# Reviewing a minibinder for a DUF655 domain-containing protein

This site on a DUF655 domain-containing protein mixes arginines, hydrophobic side chains and loops with exposed backbone. A binder has to cover the nonpolar surface while leaving the charged and polar groups beside it either a partner or access to water. The starting design is an 84-residue minibinder that approaches the site with three helices.

Target sequence: METVLFLSQHHLRSSDSMQPRGHSSPADEAGPLEGETHARVLDHQSSGLIQAITENGMYLIRMRASVDGATHAAGTLIELGTVNVLGTVRHRDLSAFSQSCLHEVVKSILSDNPEVCLSFYNRAGNLTLKMHAFQLLEGIGKSKALSMVEIRGRVGWETIASLDEACQIDAADLLANRLCQEIADPHMTPNLLDLLIRA

Starting binder sequence: SRARRDVRLALVTATSYSANIPDDATREELERMLEAAEEDLENSERNFAEFEEEGALTDDEREQFEEAIEQKRRLIEMIRERMQ

Structure prediction before any mutation:
């Protein structure tokens, strides 16, 4: 199938390196952020600068809050219409504090919107003869993945709680960990962030 | 939408399937591969049947599912031939 998009890496100054897709101008950021109404705080600095992750697409963004307002704790849900969104950022642009809380915040997004987790766990199949998609999750090996497939059966799970109980896992935690790895390294494949979140 | 997510995830896992049977696989390894391939085919057939009943597939998606299922059936035949 389509394996690679490769032109020579001769990024002439002109168009090839003008717009790294993952950021930049407010116009580009307005496009991917169009459907976003809320974000969760990662780091609200005393200067009023906020690093956050959007609720729907899990885009990393930078915002500025009103002066004199109280700072918000990590995980706080903020309505984007109440702040000045400055644009998207990359994982490497996050503060150390933001990077340290990203996992728990992503897990909260998944827990509060459980259909993403349920779609993955109920529908995933094999990637190769020897590898099931559950094995993308850290700590899930071949034997555990097979057990989970057998438990899923033809019916699957209606709630994350029933999935966790049946398989003795923390499903939201496992998926959050994988999504955070993908946020930090967009070269990971397959990319569940694109398939589940930003579809 | 949720239905579009479900179809897309199932289709990607069905069509991204890489089927390479090692030349030096033992019979025991082939038996495990056969079991995994049969379970994976059943998963794909179940997903396809559900999406068809719901009317959730575009024409392009239907073709991709059908091709992926046929490739999985061919893979099973190849494994069985190697096991003789």

Every structure and binding outcome here is a computed prediction, not a measurement. Each design makes one replacement in the template, meaning the best design so far, which is initially the starting sequence. All target residues discussed are numbered above 100, and lower numbers belong to the binder.

## The charged contacts of helices 1 and 2

Taken alone, the Arg46→His variant may well bind the target about as tightly as the template. Arg46, on binder helix 2, lies against target Arg154 and close to the like charge of Arg152. Histidine keeps the contact with Arg154, adds a hydrogen bond to its backbone and removes the close pairing of positive charges. This looks favorable, and the contacts do not explain why no gain follows. The template keeps Arg46.

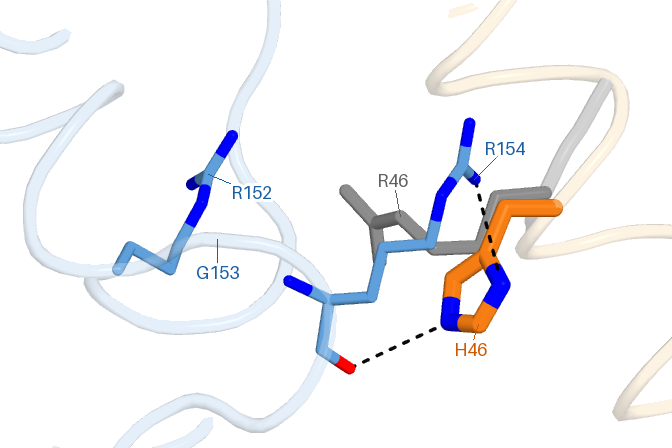
Arg46→His beside target Arg152, Gly153 and Arg154, with the old side chain in gray, the new one in orange and target residues in blue. These views use one predicted model apiece and draw its polar contacts as dashes; the text goes by what most predictions agree on, which may be fewer bonds.

Modelling Asp6→Glu, on helix 1, suggests essentially unchanged binding. Both acids form a hydrogen bond with target Ser119 and a salt bridge with Arg123, although the longer glutamate rests against Ser119 where aspartate rests against Arg123. Elsewhere, binder Glu42 gains a salt bridge with target Arg154, and binder Leu9 loses contact with Arg123. The position seems to accept either length of acid, probably because the same polar partners stay within reach. Asp6 stays.

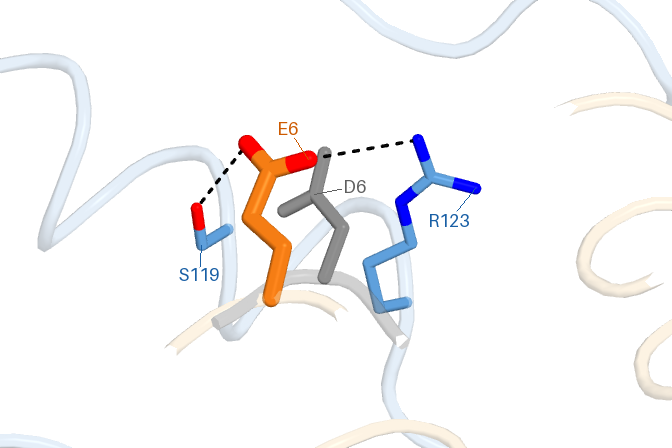
Asp6→Glu with target Ser119 and Arg123.

## The surface around target Arg123 and Leu195

Judged against the template, Leu9→Ile is predicted to confer greatly improved binding. Leucine at this helix 1 position touches target Phe120, Arg123 and Leu196. Isoleucine retains these and also reaches Ser119, Ala124 and Leu195. Its neighbors engage as well: binder Arg8 meets target Leu195 and hydrogen-bonds to its backbone, while binder Thr13 settles against Ala124.

Leucine and isoleucine have the same size and similar hydrophobicity, so shape is the likely cause. Isoleucine branches nearer the backbone, which may let this stretch of helix seat more snugly. The Ile9 design becomes the template.

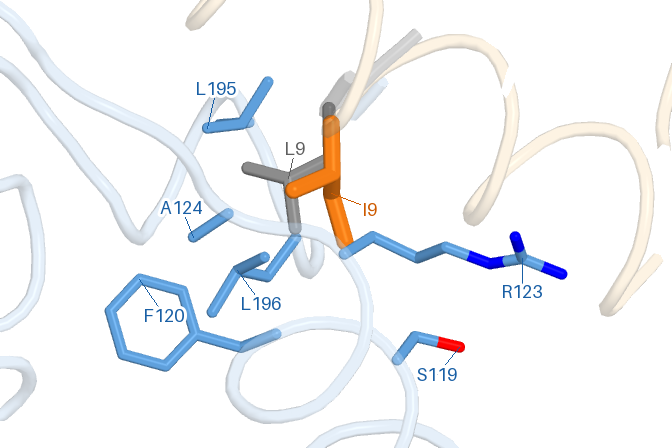
Leu9→Ile among target Ser119, Phe120, Arg123, Ala124, Leu195 and Leu196.

Introduced into this binder, Glu50→Ile is a large setback for predicted binding. Glu50, on helix 2, forms a salt bridge with target Arg123. Isoleucine only grazes that arginine, and the adjacent binder Phe51 loses its contact with it too. A plausible reading is that a short, branched hydrocarbon gives up the charge pairing and offers the guanidinium group nothing in exchange. The template keeps Glu50.

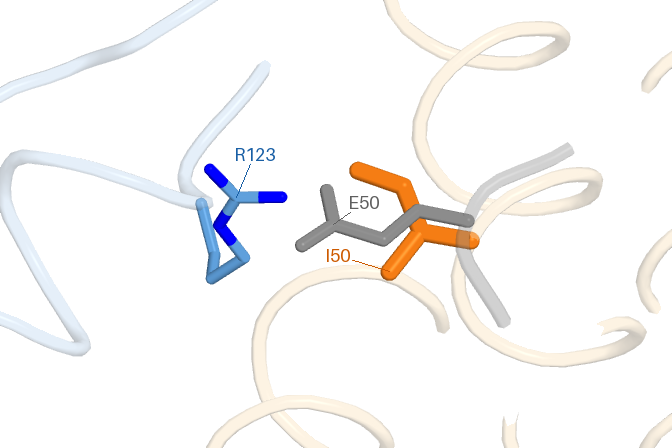
Glu50→Ile next to target Arg123.

On its own, the Val12→Phe replacement is expected to make the binder hold the target more tightly than the template does. Valine, on helix 1, contacts only target Leu195, whereas the phenyl ring spans Leu195 and Pro190. Binder Arg5 also gains contact with Leu196, while Ile9 leaves Ser119 and binder Asn43 loses a hydrogen bond to the Arg123 backbone. Aromatic rings sit well against proline, and the extra nonpolar coverage probably outweighs those losses. Phe12 joins Ile9 in the template.

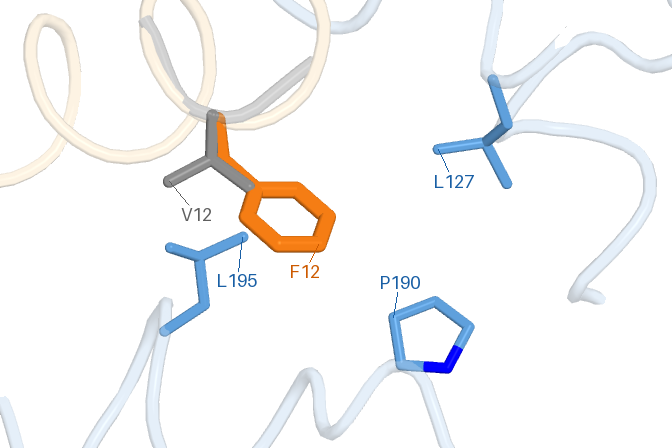
Val12→Phe with target Leu127, Pro190 and Leu195.

Modelling Ile9→Leu, a return to the starting residue with Phe12 now present, suggests poorer binding. Both isomers touch target Phe120 and Arg123, but leucine trades Ala124 for Leu196, and binder Thr13 loses Ala124 as well. In both comparisons of these isomers, the favored one brings positions 9 and 13 against Ala124, so that contact is a reasonable candidate for the advantage. Ile9 is retained.

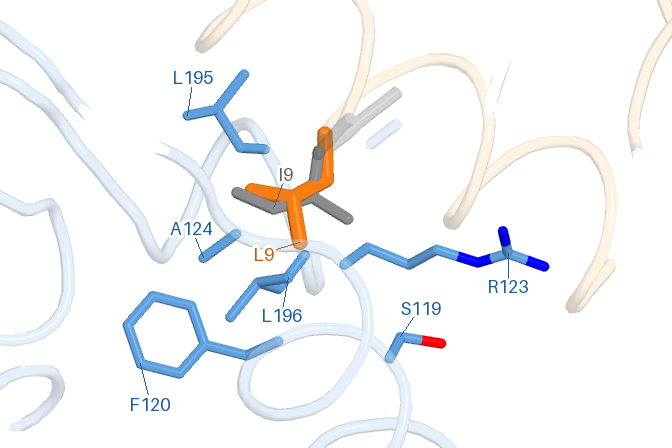
Ile9→Leu among target Ser119, Phe120, Arg123, Ala124, Leu195 and Leu196.

Compared with the template, Glu50→Tyr confers no appreciable change in predicted binding. The salt bridge with target Arg123 gives way to a tyrosine lying against the arginine, and binder Asp6 loses its own salt bridge to that residue. Binder Arg46 gains a hydrogen bond to the backbone of target Asn122 but comes close to the positive charge of Arg123.

Set beside the isoleucine design, this implies that position 50 need not be acidic if it still engages Arg123. An aromatic ring can interact favorably with a guanidinium group, which may supply the compensation. With no clear gain, Glu50 stays.

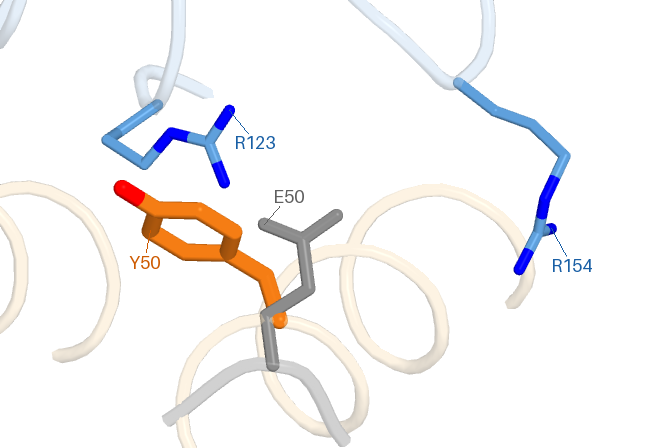
Glu50→Tyr with target Arg123 and Arg154.

Placed in helix 2, Asn47→Gly is a setback for modelled binding. Asn47 hydrogen-bonds to both the backbone and the side chain of target Arg123, while glycine makes no lasting contact with the target. Elsewhere, binder Arg5 loses Leu196, Ile9 regains Ser119, Arg46 approaches the like charge of Arg154, and Asp40 moves its hydrogen bond from the backbone of Asn126 to the side chain. Losing the amide's bonds is the simplest explanation, although glycine's tendency to loosen helices may contribute. The template keeps Asn47.

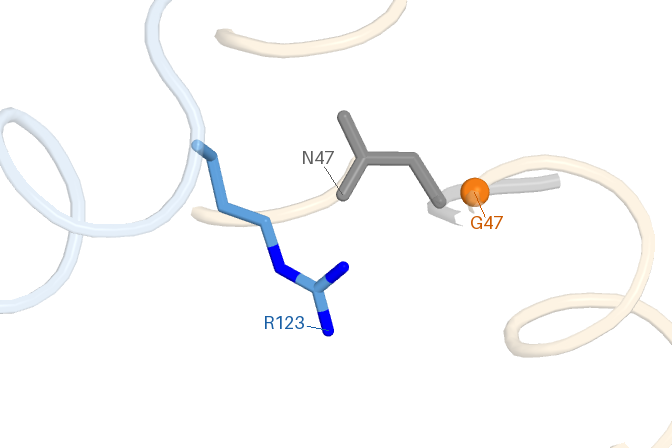
Asn47→Gly next to target Arg123.

## The target loop from Gly125 to Leu129

Taken alone, the Ala36→Val variant is predicted to bind more tightly than the template. Alanine, on helix 2, only brushes target Asn126 and Leu129. Valine's additional methyl groups bring it properly against Leu129. Binder Glu39 also gains contact with target Val149, while binder Tyr17 gives up Leu129 and Arg46 moves near the charge of Arg154. The benefit probably comes from filling space beside a hydrophobic loop residue. Val36 is carried forward with Ile9 and Phe12.

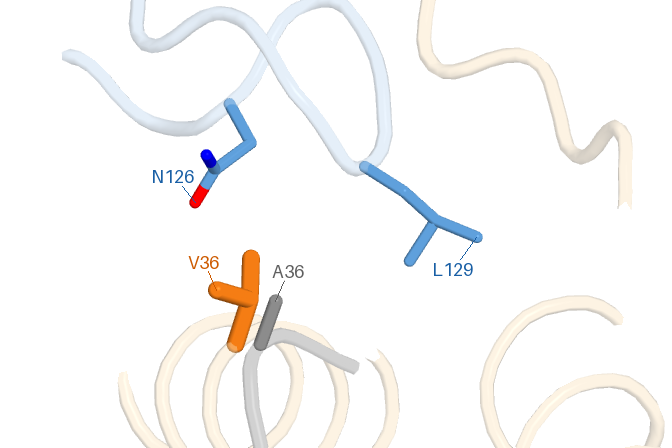
Ala36→Val with target Asn126 and Leu129.

The calculation for Asp40→Gln points to poorer binding. Asp40, a turn further along helix 2, lies against target Asn126 and hydrogen-bonds to its backbone. Glutamine does both and adds a bond to the Asn126 side chain, so the local contacts do not account for the result.

Further away, binder Arg5 loses Leu196, Glu39 loses Val149 and Asn43 loses its hydrogen bond to Arg152, although Ile9 regains Ser119 and Tyr17 regains Leu129. The longer side chain may shift the binder's seating, or removing a negative charge may be costly near so many arginines. This design cannot separate the two, and Asp40 stays.

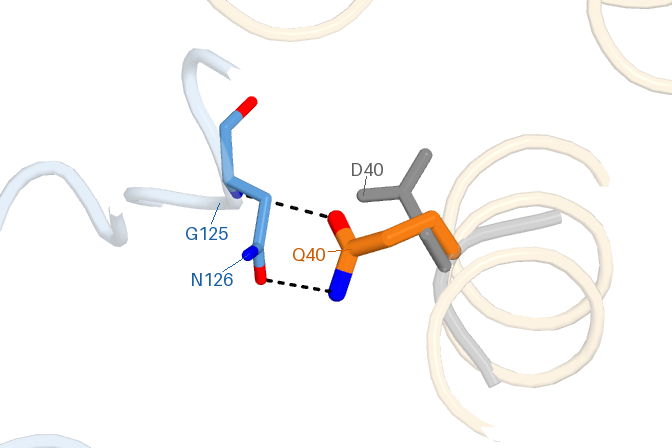
Asp40→Gln with target Gly125 and Asn126, the old binder superimposed on the new pose.

Judged against the template, Leu75→Ile leaves predicted binding about the same. Leu75 reaches from helix 3 to target Leu129, whereas isoleucine has no consistent contact with the target. Binder Tyr17 also loses touch with Thr128. The helix 3 contact appears dispensable, perhaps because Val36 already covers part of Leu129. The template keeps Leu75.

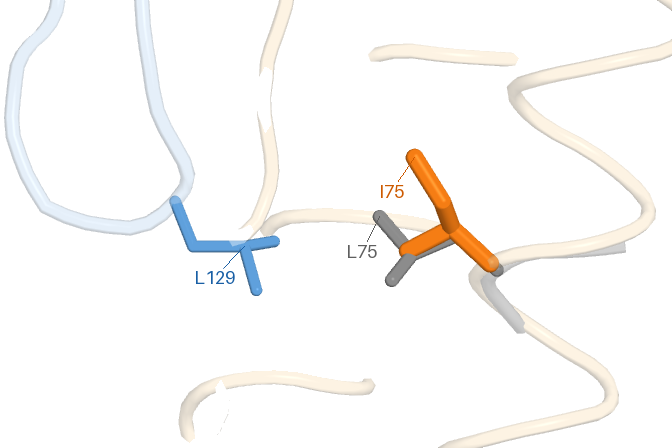
Leu75→Ile near target Leu129.

Introduced into the binder loop after helix 1, Tyr17→Ser is a neutral change for computed binding. Tyrosine lies across target Asn126 and Thr128, while the much smaller serine only skims Leu127. The backbone hydrogen bond between binder Ser18 and target Leu127 disappears, and binder Asp40 gains a bond to the Asn126 side chain. Either the ring contributes little despite its size, or the new bond offsets the losses. Tyr17 stays.

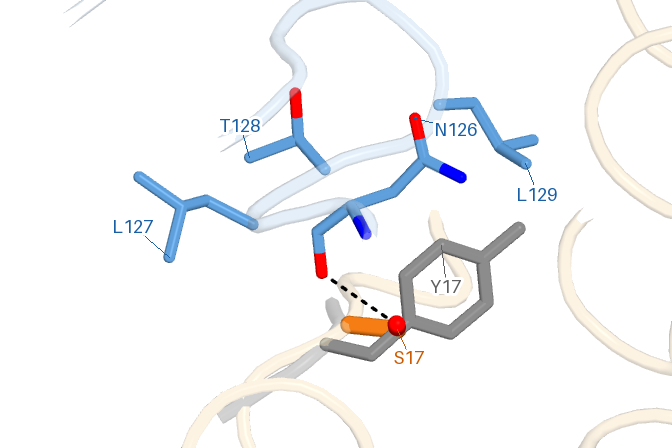
Tyr17→Ser beside target Asn126, Leu127, Thr128 and Leu129.

By itself, the Tyr17→Asp variant is expected to bind about as tightly as the template. Aspartate makes only glancing contact with target Leu127 and Thr128. As with serine, Ser18 loses its backbone bond and Asp40 gains a bond to Asn126. Binder Phe12 and Ser16 now meet Leu127, while Arg2 no longer rests against Glu115 and Arg46 moves away from the charge of Arg154. Aromatic, small polar and acidic residues thus fare alike here, suggesting that nearby contacts can adjust to the side chain. The template is unchanged.

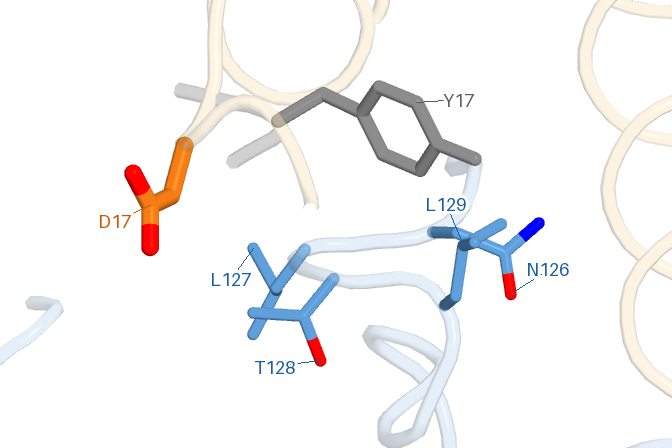
Tyr17→Asp beside target Asn126, Leu127, Thr128 and Leu129.

## The binder's interface phenylalanines

Modelling Phe51→Leu suggests little change in binding. The ring, on helix 2, rests against target Arg123, which leucine scarcely reaches. Binder Asn43 meanwhile gains a hydrogen bond to the backbone of target Ala124. The ring's contact seems modest or replaceable, which hints that the large predicted penalty for Glu50→Ile arises mainly at position 50 itself. Phe51 stays.

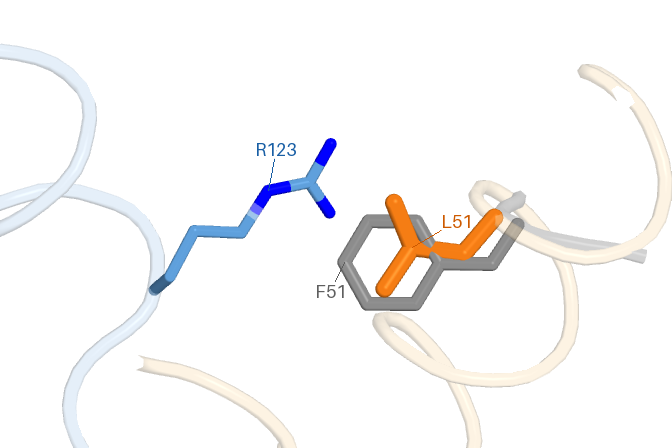
Phe51→Leu next to target Arg123, the old binder superimposed on the new pose.

Relative to the template, Phe12→Val is predicted to confer diminished binding. Valine keeps the contact with target Leu195 but falls short of Pro190. Binder Ile9 regains Ser119 and Arg46 moves away from the charge of Arg154, apparently without making up the difference. The comparison agrees in both directions, with and without Val36, supporting the inference that reaching Pro190 is worthwhile. Phe12 is retained.

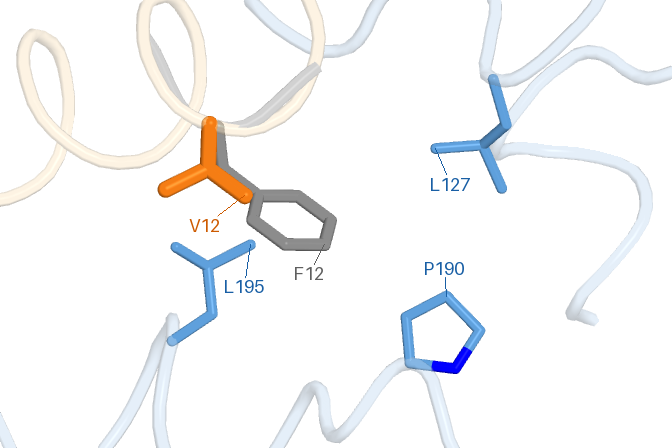
Phe12→Val with target Leu127, Pro190 and Leu195.

## The whole interface

The best design overall combines Leu9→Ile, Val12→Phe and Ala36→Val. It is predicted to bind far better than the starting design, and its interface is modelled with confidence.

Final binder sequence: SRARRDVRIALFTATSYSANIPDDATREELERMLEVAEEDLENSERNFAEFEEEGALTDDEREQFEEAIEQKRRLIEMIRERMQ

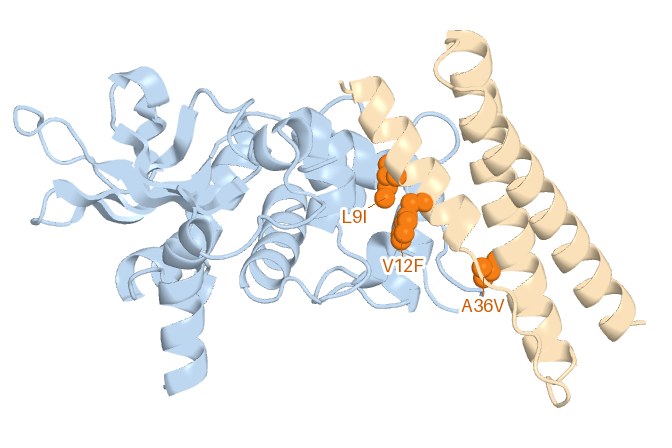
The whole final complex, with the target in pale blue, the binder in pale orange and the side chains of Ile9, Phe12 and Val36 as orange spheres.

The predictions favor closely fitted hydrophobic side chains at three binder positions. Position 9 prefers isoleucine to leucine against target Phe120, Arg123 and Ala124. Position 12 benefits from a ring that spans Pro190 and Leu195, and position 36 from valine's reach to Leu129.

Around these, the predictions favor keeping target Arg123 well partnered, with an acid of either length at position 6, a hydrogen-bonding asparagine at 47, and glutamate or tyrosine at 50. Aspartate is preferred at position 40, facing Asn126. Positions 17, 46, 51 and 75 tolerate the replacements tried, though only one at a time has been examined.

The models argue against isoleucine at 50, glycine at 47, glutamine at 40, and a return to the starting residues at 9, 12 or 36. They also caution against choosing a replacement for an extra hydrogen bond alone, since every predicted gain here comes from changing the shape or size of a nonpolar side chain.